The target was a cysteine methyltransferase from Microbulbifer.

Target sequence: MRKIKSEANDATSRICLALAQVPSGRVVTYGRLAELAGLPRAARLVGQTLRKLPKDTSLPWHRVLNAQGKISLPQPGAQRQIKRLEAEGITLMNGKVDLGIYLWPQEKEL

Starting binder: SKAEYKLIQFIVNAVAGKIAKAIEQGDERKGRKILKYYKKVLKKRLSKKEFKLFLKLTKKELKEFLREYRRELRRRSQ

Modelled complex:
Amino acid sequence: MRKIKSEANDATSRICLALAQVPSGRVVTYGRLAELAGLPRAARLVGQTLRKLPKDTSLPWHRVLNAQGKISLPQPGAQRQIKRLEAEGITLMNGKVDLGIYLWPQEKEL
Amino acid sequence: SKAEYKLIQFIVNAVAGKIAKAIEQGDERKGRKILKYYKKVLKKRLSKKEFKLFLKLTKKELKEFLREYRRELRRRSQ
């Protein structure tokens, strides 16, 4: 009982579950992912958690962008993220993803 | 891999925790609905290998939870 409750309330577990649900070809912001994880206003913690994920993870860390639809990672990580997004059919214009098109979930999908 | 297992375990912990909370509140039907929902969603998102691991580990965690929960209920009634 204590083990399940402690691990279930762990921010990493909540963020990983939320991240696992983001569909291919769509994106979220750090703030949106925090909300989906039940951790409102914890966008910084989401960022810290994502940086700690193994580089070979199957979790779609590349689908997470800042509030402007831009990549926050420095090179060479930024280029790897761009490549993964483009492979999913997501277009970047001047280093920016159009959140009006790609942000998940949209209001009508809720 | 060890990294894949650990990441799936994080997901399992979050899902099993939601189910356990519902059961502790006396709502086993809600617990079953939560499991059904996440099976449906994660089948679409995880690879076949990852999804099989998710199912295996979630079943294990829930079995252990139920054993401990029933033991706790018996202890309280004494």
């Amino acid at each position: 009982m204590r083990k399940i409750k402690s691990e279930a309330n762990d921010a990493t577990s909540r963020i990983c579950l939320a991240l696992a649900q983001v569909p291919s070809g769509r994106v979220v912001t750090y703030g949106r992912l925090a909300e989906l994880a039940g951790l409102p206003r914890a966008a910084r913690l989401v960022g810290q958690t994502l940086r700690k994920l193994p580089k070979d993870t199957s979790l779609p860390w590349h689908r997470v962008l800042n509030a402007q639809g831009k990549i926050s990672l420095p090179q060479p990580g930024a280029q790897r993220q761009i490549k993964r997004l483009e492979a999913e059919g997501i277009t970047l214009m001047n280093g920016k993803v159009d959140l009006g098109i790609y942000l998940w979930p949209q209001e009508k999908e809720l | 891999s060890k990294a894949e297992y650990k990441l799936i375990q994080f997901i399992v912990n979050a899902v099993a925790g939601k189910i356990a909370k519902a059961i502790e509140q006396g709502d086993e039907r809600k617990g079953r609905k939560i499991l059904k929902y996440y099976k449906k969603v994660l089948k679409k998102r995880l690879s076949k290998k990852e999804f099989k691991l998710f199912l295996k580990l979630t079943k294990k965690e829930l079995k252990e939870f139920l054993r401990e929960y029933r033991r706790e209920l018996r202890r309280r009634s004494q």

Every structure and binding outcome described here was predicted by computation rather than measured.

The first mutant of the starting binder changed L to K at position 7 in helix 1, and E to K at 50 and F to V at 65 in helix 3. L7 had packed against target P54, T57 and L59, E50 had hydrogen-bonded to target S58, and F65 had covered target M1 and I4. The modelled interaction became far weaker, with no reliable binding pose. Disturbing both ends of the interface probably removed too much support.

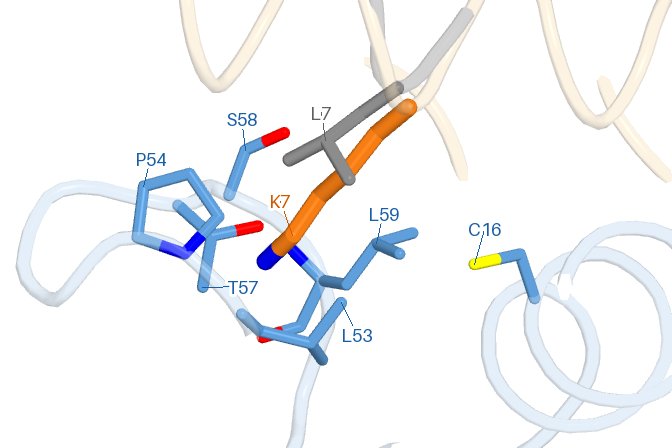
L to K at position 7, overlaid on the earlier pose near target P54, T57 and L59, with the old side chain gray, the new one orange and target residues blue. Each close-up shows one of several predicted models, with close polar atoms joined by dashes; the text follows the consensus of the predictions, so the two can differ.

The next mutant changed Y to H at position 37 in helix 2, E to Y at 50 and Y to D at 69 in helix 3. These residues had grazed target Q21, bonded to S58 and rested on M1, respectively. The modelled interaction weakened. None of the replacements made a firm contact, and a new grip by binder E4 on target S58 apparently failed to compensate.

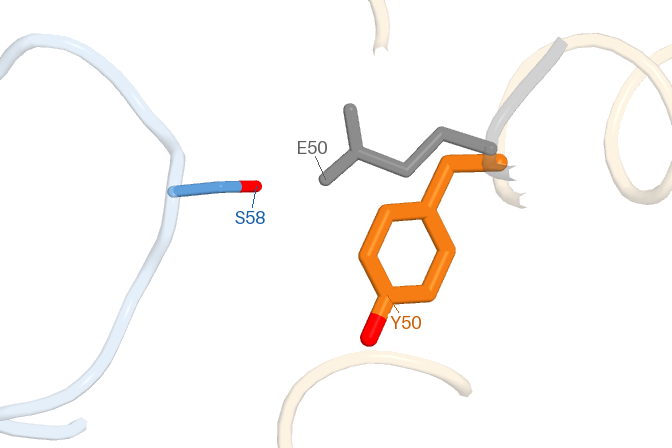
E to Y at position 50, beside target S58.

L to D at position 7, facing the target's P54–L59 loop, came with L to Y at 46, a loop residue with no stable target contact. The result was a weaker modelled interaction. D7 hydrogen-bonded to target T57 and the S58 backbone, Y46 found no partner, and binder R45 lost its packing against target A20. The contacts did not reveal which mutation was costly.

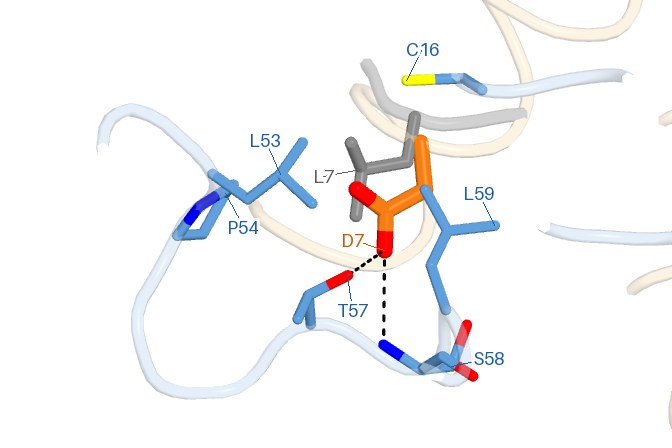
L to D at position 7, with target P54, T57, S58 and L59.

In helix 1, A to H at position 14 was paired with E to Y at 24. A14 had sat against target S13 and L17, while E24 had touched target M1 and formed a salt bridge with K5. The modelled interaction weakened sharply, leaving no dependable pose. Histidine may have been too bulky for the alanine's space, and tyrosine could not preserve the charge pairing.

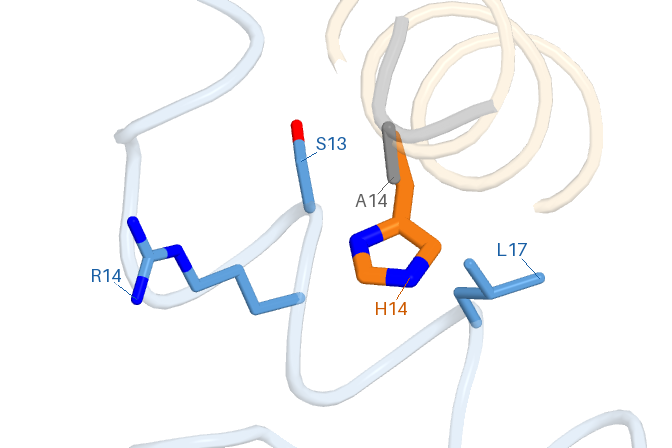
A to H at position 14, overlaid on the earlier pose near target S13, R14 and L17.

Y to L at position 38 in helix 2 and F to L at 65 replaced rings that lay against target L17 and against target M1 and I4, respectively. A much weaker modelled interaction followed. L65 kept both partners, but L38 only brushed target L17 and Q21. Leucine is hydrophobic too, but it probably filled one or both sites less well than a ring.

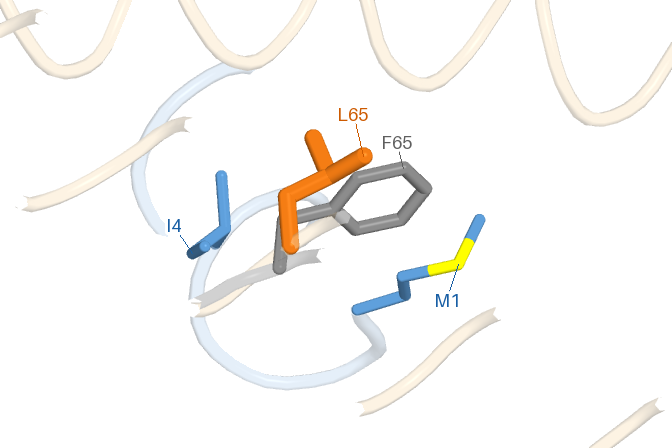
F to L at position 65, with target M1 and I4.

Two helix 1 alanines were then enlarged: A to I at position 3, which touched target P54, and A to V at 20, which grazed target I4. The modelled interaction was essentially unchanged, and the starting binder remained the current lead. Binder I3 held no lasting contact and V20 stayed marginal, suggesting that both positions were peripheral.

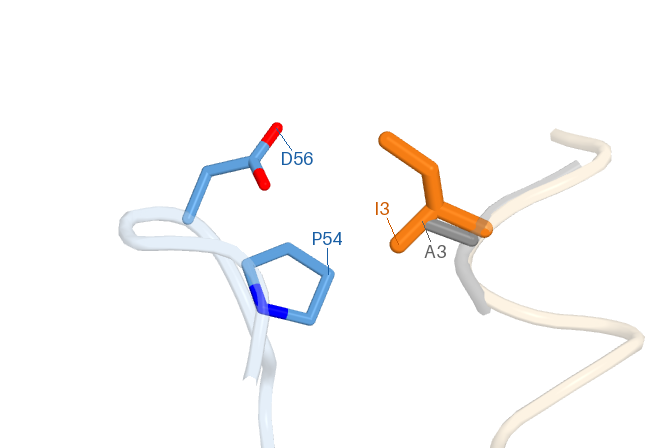
A to I at position 3, near target P54 and D56.

Another mutant combined L to S at position 7, Y to L at 37 and R to H at 45. L7 had met the target loop and Y37 had skimmed target Q21. R45, in helix 2, had packed against target A20, Q21 and P23 and bonded to the Q21 backbone. The modelled interaction got far weaker, and the binder could not be placed reliably. Histidine lacks arginine's reach, which may have compounded a loss of packing at position 7.

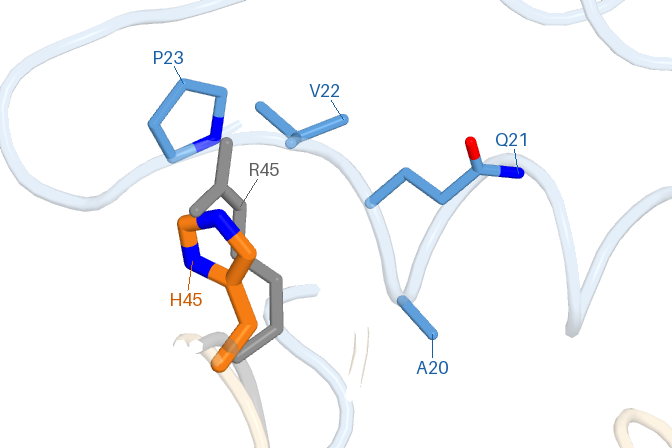
R to H at position 45, overlaid on the earlier pose near target A20, Q21 and P23.

L to D at position 7 again replaced the leucine on the target loop, now alongside K to D at 21, a helix 1 residue without a steady partner. The modelled interaction became far stronger, making this mutant the current lead. D7 hydrogen-bonded to target T57 and to both the side chain and backbone of S58, while packing against T57 and L59. D21 lay just within reach of target K5. Since D7 had also appeared in a losing mutant, the accompanying mutation evidently mattered, perhaps because an acid suited the neighborhood of target K5 better than a lysine did.

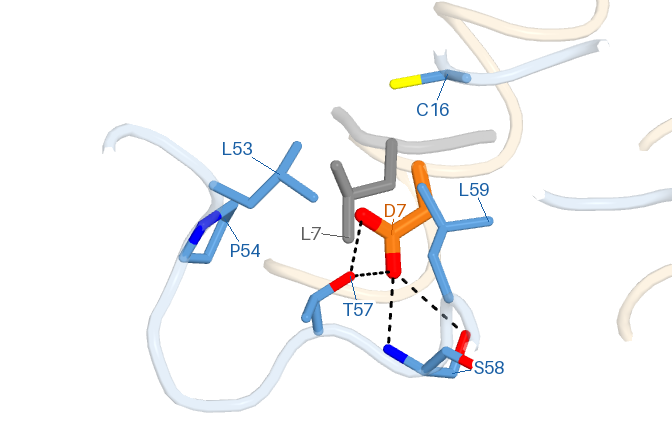
L to D at position 7, among target P54, T57, S58 and L59.

On that background came D to H at position 7, N to S at 13 in helix 1 and E to I at 68 in helix 3. D7 had held the target loop, N13 had touched target E7, and E68 had grazed target M1. The modelled interaction weakened greatly. Binder S13 gained a hydrogen bond to target E7, but H7 retained only packing against target L59, so the lost loop bonds were a likely cause.

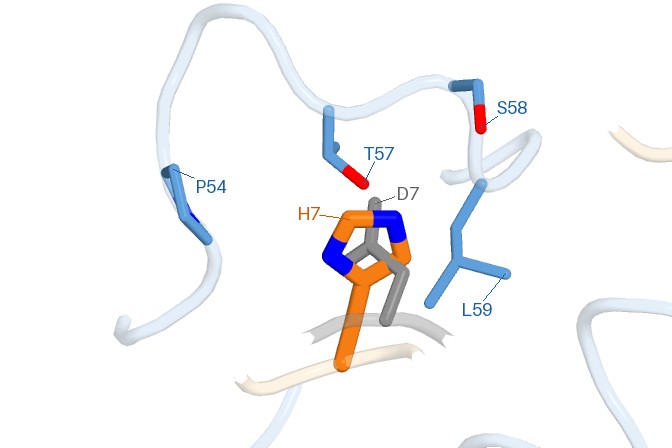
D to H at position 7, facing target T57, S58 and L59.

F to T at position 10 in helix 1 was combined with R to F at 45 and Y to I at 69. F10 had lain across target T12, S13 and C16, R45 had bonded to the target's Q21 backbone, and Y69 had touched target M1. The modelled interaction was much weaker, and no trustworthy pose emerged. Threonine probably covered too little of the target helix, although any of the mutations could have contributed.

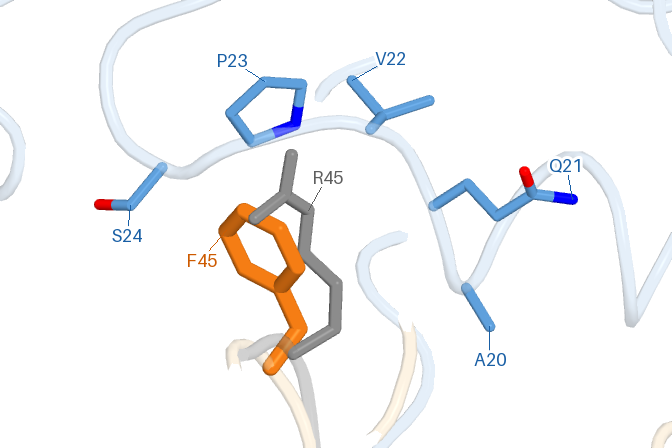
R to F at position 45, overlaid on the earlier pose near target A20, Q21 and P23.

Next came A to Y at position 3, F to Y at 65 and Y to I at 69. A3 had touched target P54 and D56, F65 target M1 and I4, and Y69 target M1. This left the modelled interaction far weaker. Y3 kept its partners, but positions 65 and 69 both let go of target M1, and binder D7 stopped packing against target T57. Looser contact at both ends may have been responsible.

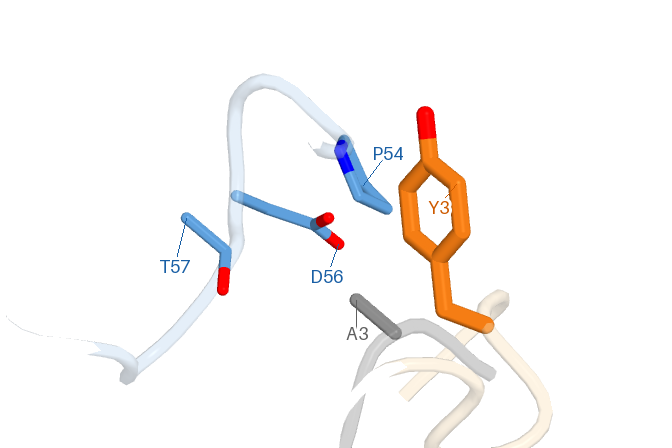
A to Y at position 3, with target P54, D56 and T57.

D to L at position 7 and E to A at 50 replaced the acids bonded to target S58, while E to Y at 61 in helix 3 removed a negative charge near target E7. The modelled interaction got weaker. L7 recovered its original packing, Y61 packed against target I4 and bonded to its backbone, and binder D21 paired with target K5. These gains seemingly did not repay the lost hydrogen bonds to the loop.

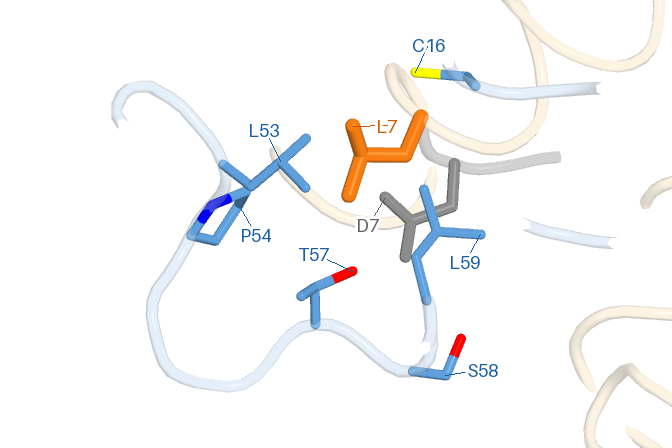
D to L at position 7, near target P54, T57, S58 and L59.

D to K at position 7 and R to P at 45 altered residues bonded to the target loop and the target's Q21 backbone. Together they made the modelled interaction much weaker. K7 still bonded to target S58 but lost T57, and P45 merely grazed target A20. Proline cannot donate arginine's hydrogen bond and may also have distorted helix 2.

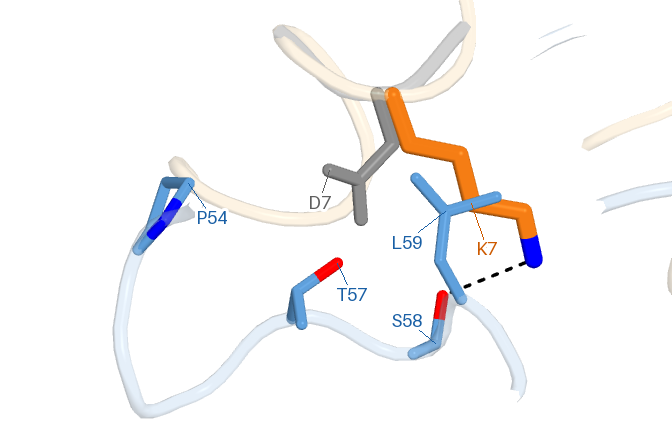
D to K at position 7, beside target T57, S58 and L59.

The following mutant changed K to R at position 6 in helix 1, and E to K at 64 and R to A at 71 in helix 3. K6 had brushed target P54, and the others had no stable target contact. The modelled interaction grew stronger, and all three mutations entered the current lead. R6 packed against target P54, and binder D21 formed a salt bridge with target K5. Arginine's broad, flat end may have suited the proline ring, though indirect effects of K64 and A71, both still off the interface, could not be excluded.

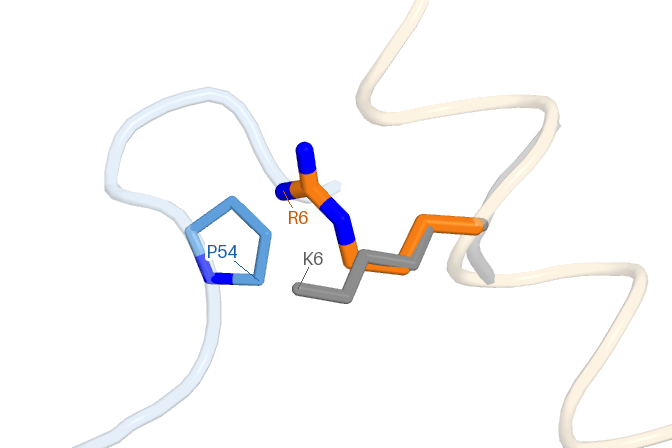
K to R at position 6, next to target P54.

D to A at position 7 and E to S at 50 shortened both acids bonded to target S58. The modelled interaction weakened by a wide margin. A7 touched only target L59, S50 scarcely reached target S58, and binder R6 lost its packing against target P54. A new bond from binder E4 to target S58 appeared to be a poor substitute for the earlier network.

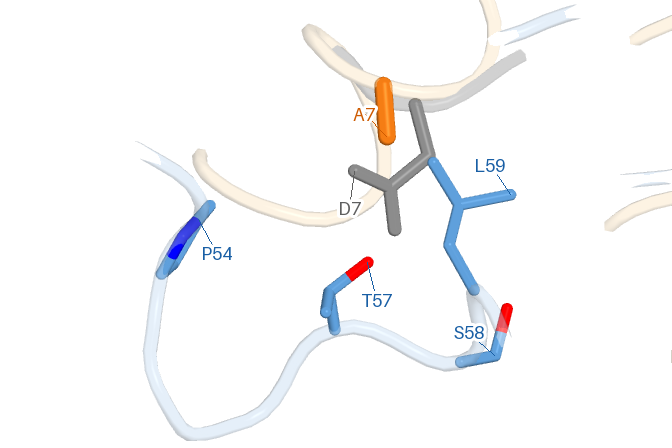
D to A at position 7, with target P54, T57, S58 and L59.

R to L at position 6 was joined by L to V at 42 and R to F at 45, both in helix 2. R6 had rested on target P54, L42 had skimmed target L17 and A20, and R45 had held target A20, Q21 and P23. The modelled interaction came out far weaker. F45 settled against target C16, L17, A20 and L59, L6 moved to target S13, and V42 only grazed target L17. Binder D7 lost a bond to target S58 and its packing against L59, suggesting that the new hydrophobic contacts came at the expense of polar anchors.

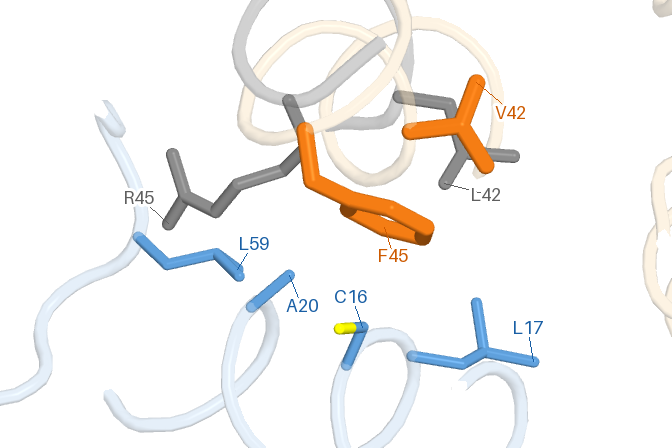
R to F at position 45 and L to V at 42, with the old binder overlaid on the new pose near target C16, L17, A20 and L59.

A to I at position 14, E to I at 24 and E to Q at 50 changed residues that had met target S13 and L17, target M1 and K5, and target S58, respectively. The modelled interaction became much weaker, without a credible pose. As with histidine, crowding at position 14 was plausible, but it again coincided with removal of the E24 salt bridge.

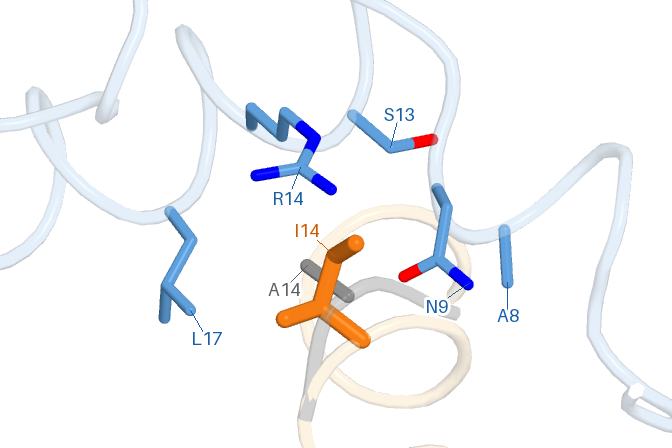
A to I at position 14, overlaid on the earlier pose near target S13, R14 and L17.

R to L at position 6 and K to I at 18 replaced helix 1 residues lying against target P54 and L17. The modelled interaction held about level, so the current lead was kept. L6 only brushed target P54, as I18 did target R14 and L17, suggesting that neither original contact was essential.

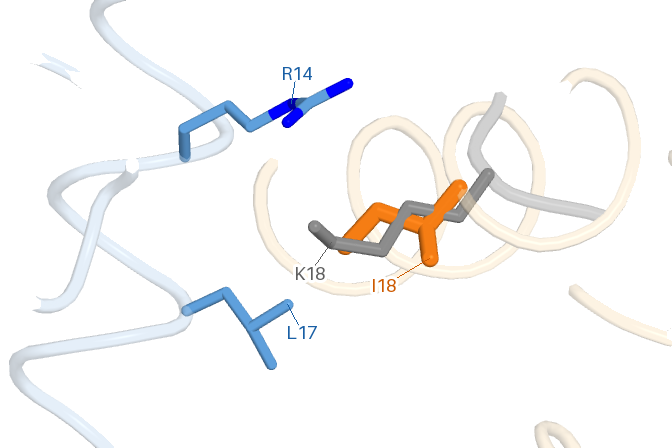
K to I at position 18, near target R14 and L17.

The best design overall carried K to R at position 6, L to D at 7, K to D at 21, E to K at 64 and R to A at 71. Its modelled interaction was far stronger than the starting binder's, and its interface was predicted with confidence.

Final binder: SKAEYRDIQFIVNAVAGKIADAIEQGDERKGRKILKYYKKVLKKRLSKKEFKLFLKLTKKELKKFLREYRAELRRRSQ

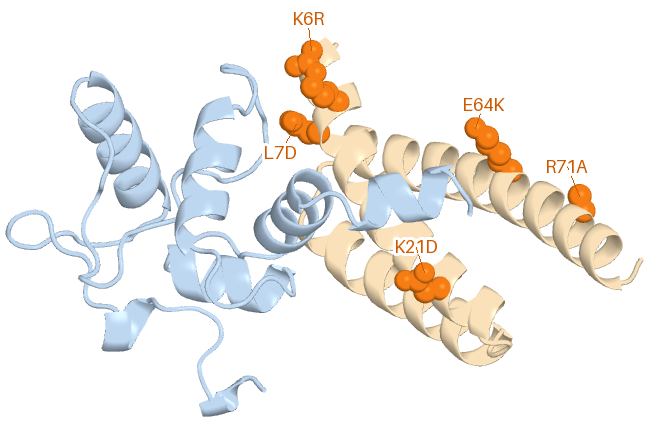
The whole final complex, with the target pale blue, the binder pale orange and side chains that differ from the start as orange spheres.

For this target, the predictions favored a hydrophobic center flanked by polar anchors. Binder F10, I11, A14, V15 and Y38 covered the target helix from T12 to A20, chiefly around L17. On one side, acids at binder positions 7 and 50 hydrogen-bonded to the target loop at T57 and S58, and a long arginine at 45 reached the target's Q21 backbone. On the other, acids at 21 and 24 paired with target K5. Binder positions 3, 6, 18 and 20 tolerated the aliphatic replacements made in the two neutral mutants.

The predictions disfavored mutants that enlarged binder A14, replaced D7, E24, R45 or E50, or removed the rings at 10, 38, 65 or 69, although the last two made no firm contact in the final model. Because every mutant carried several mutations, these preferences were inferred from combinations rather than established residue by residue.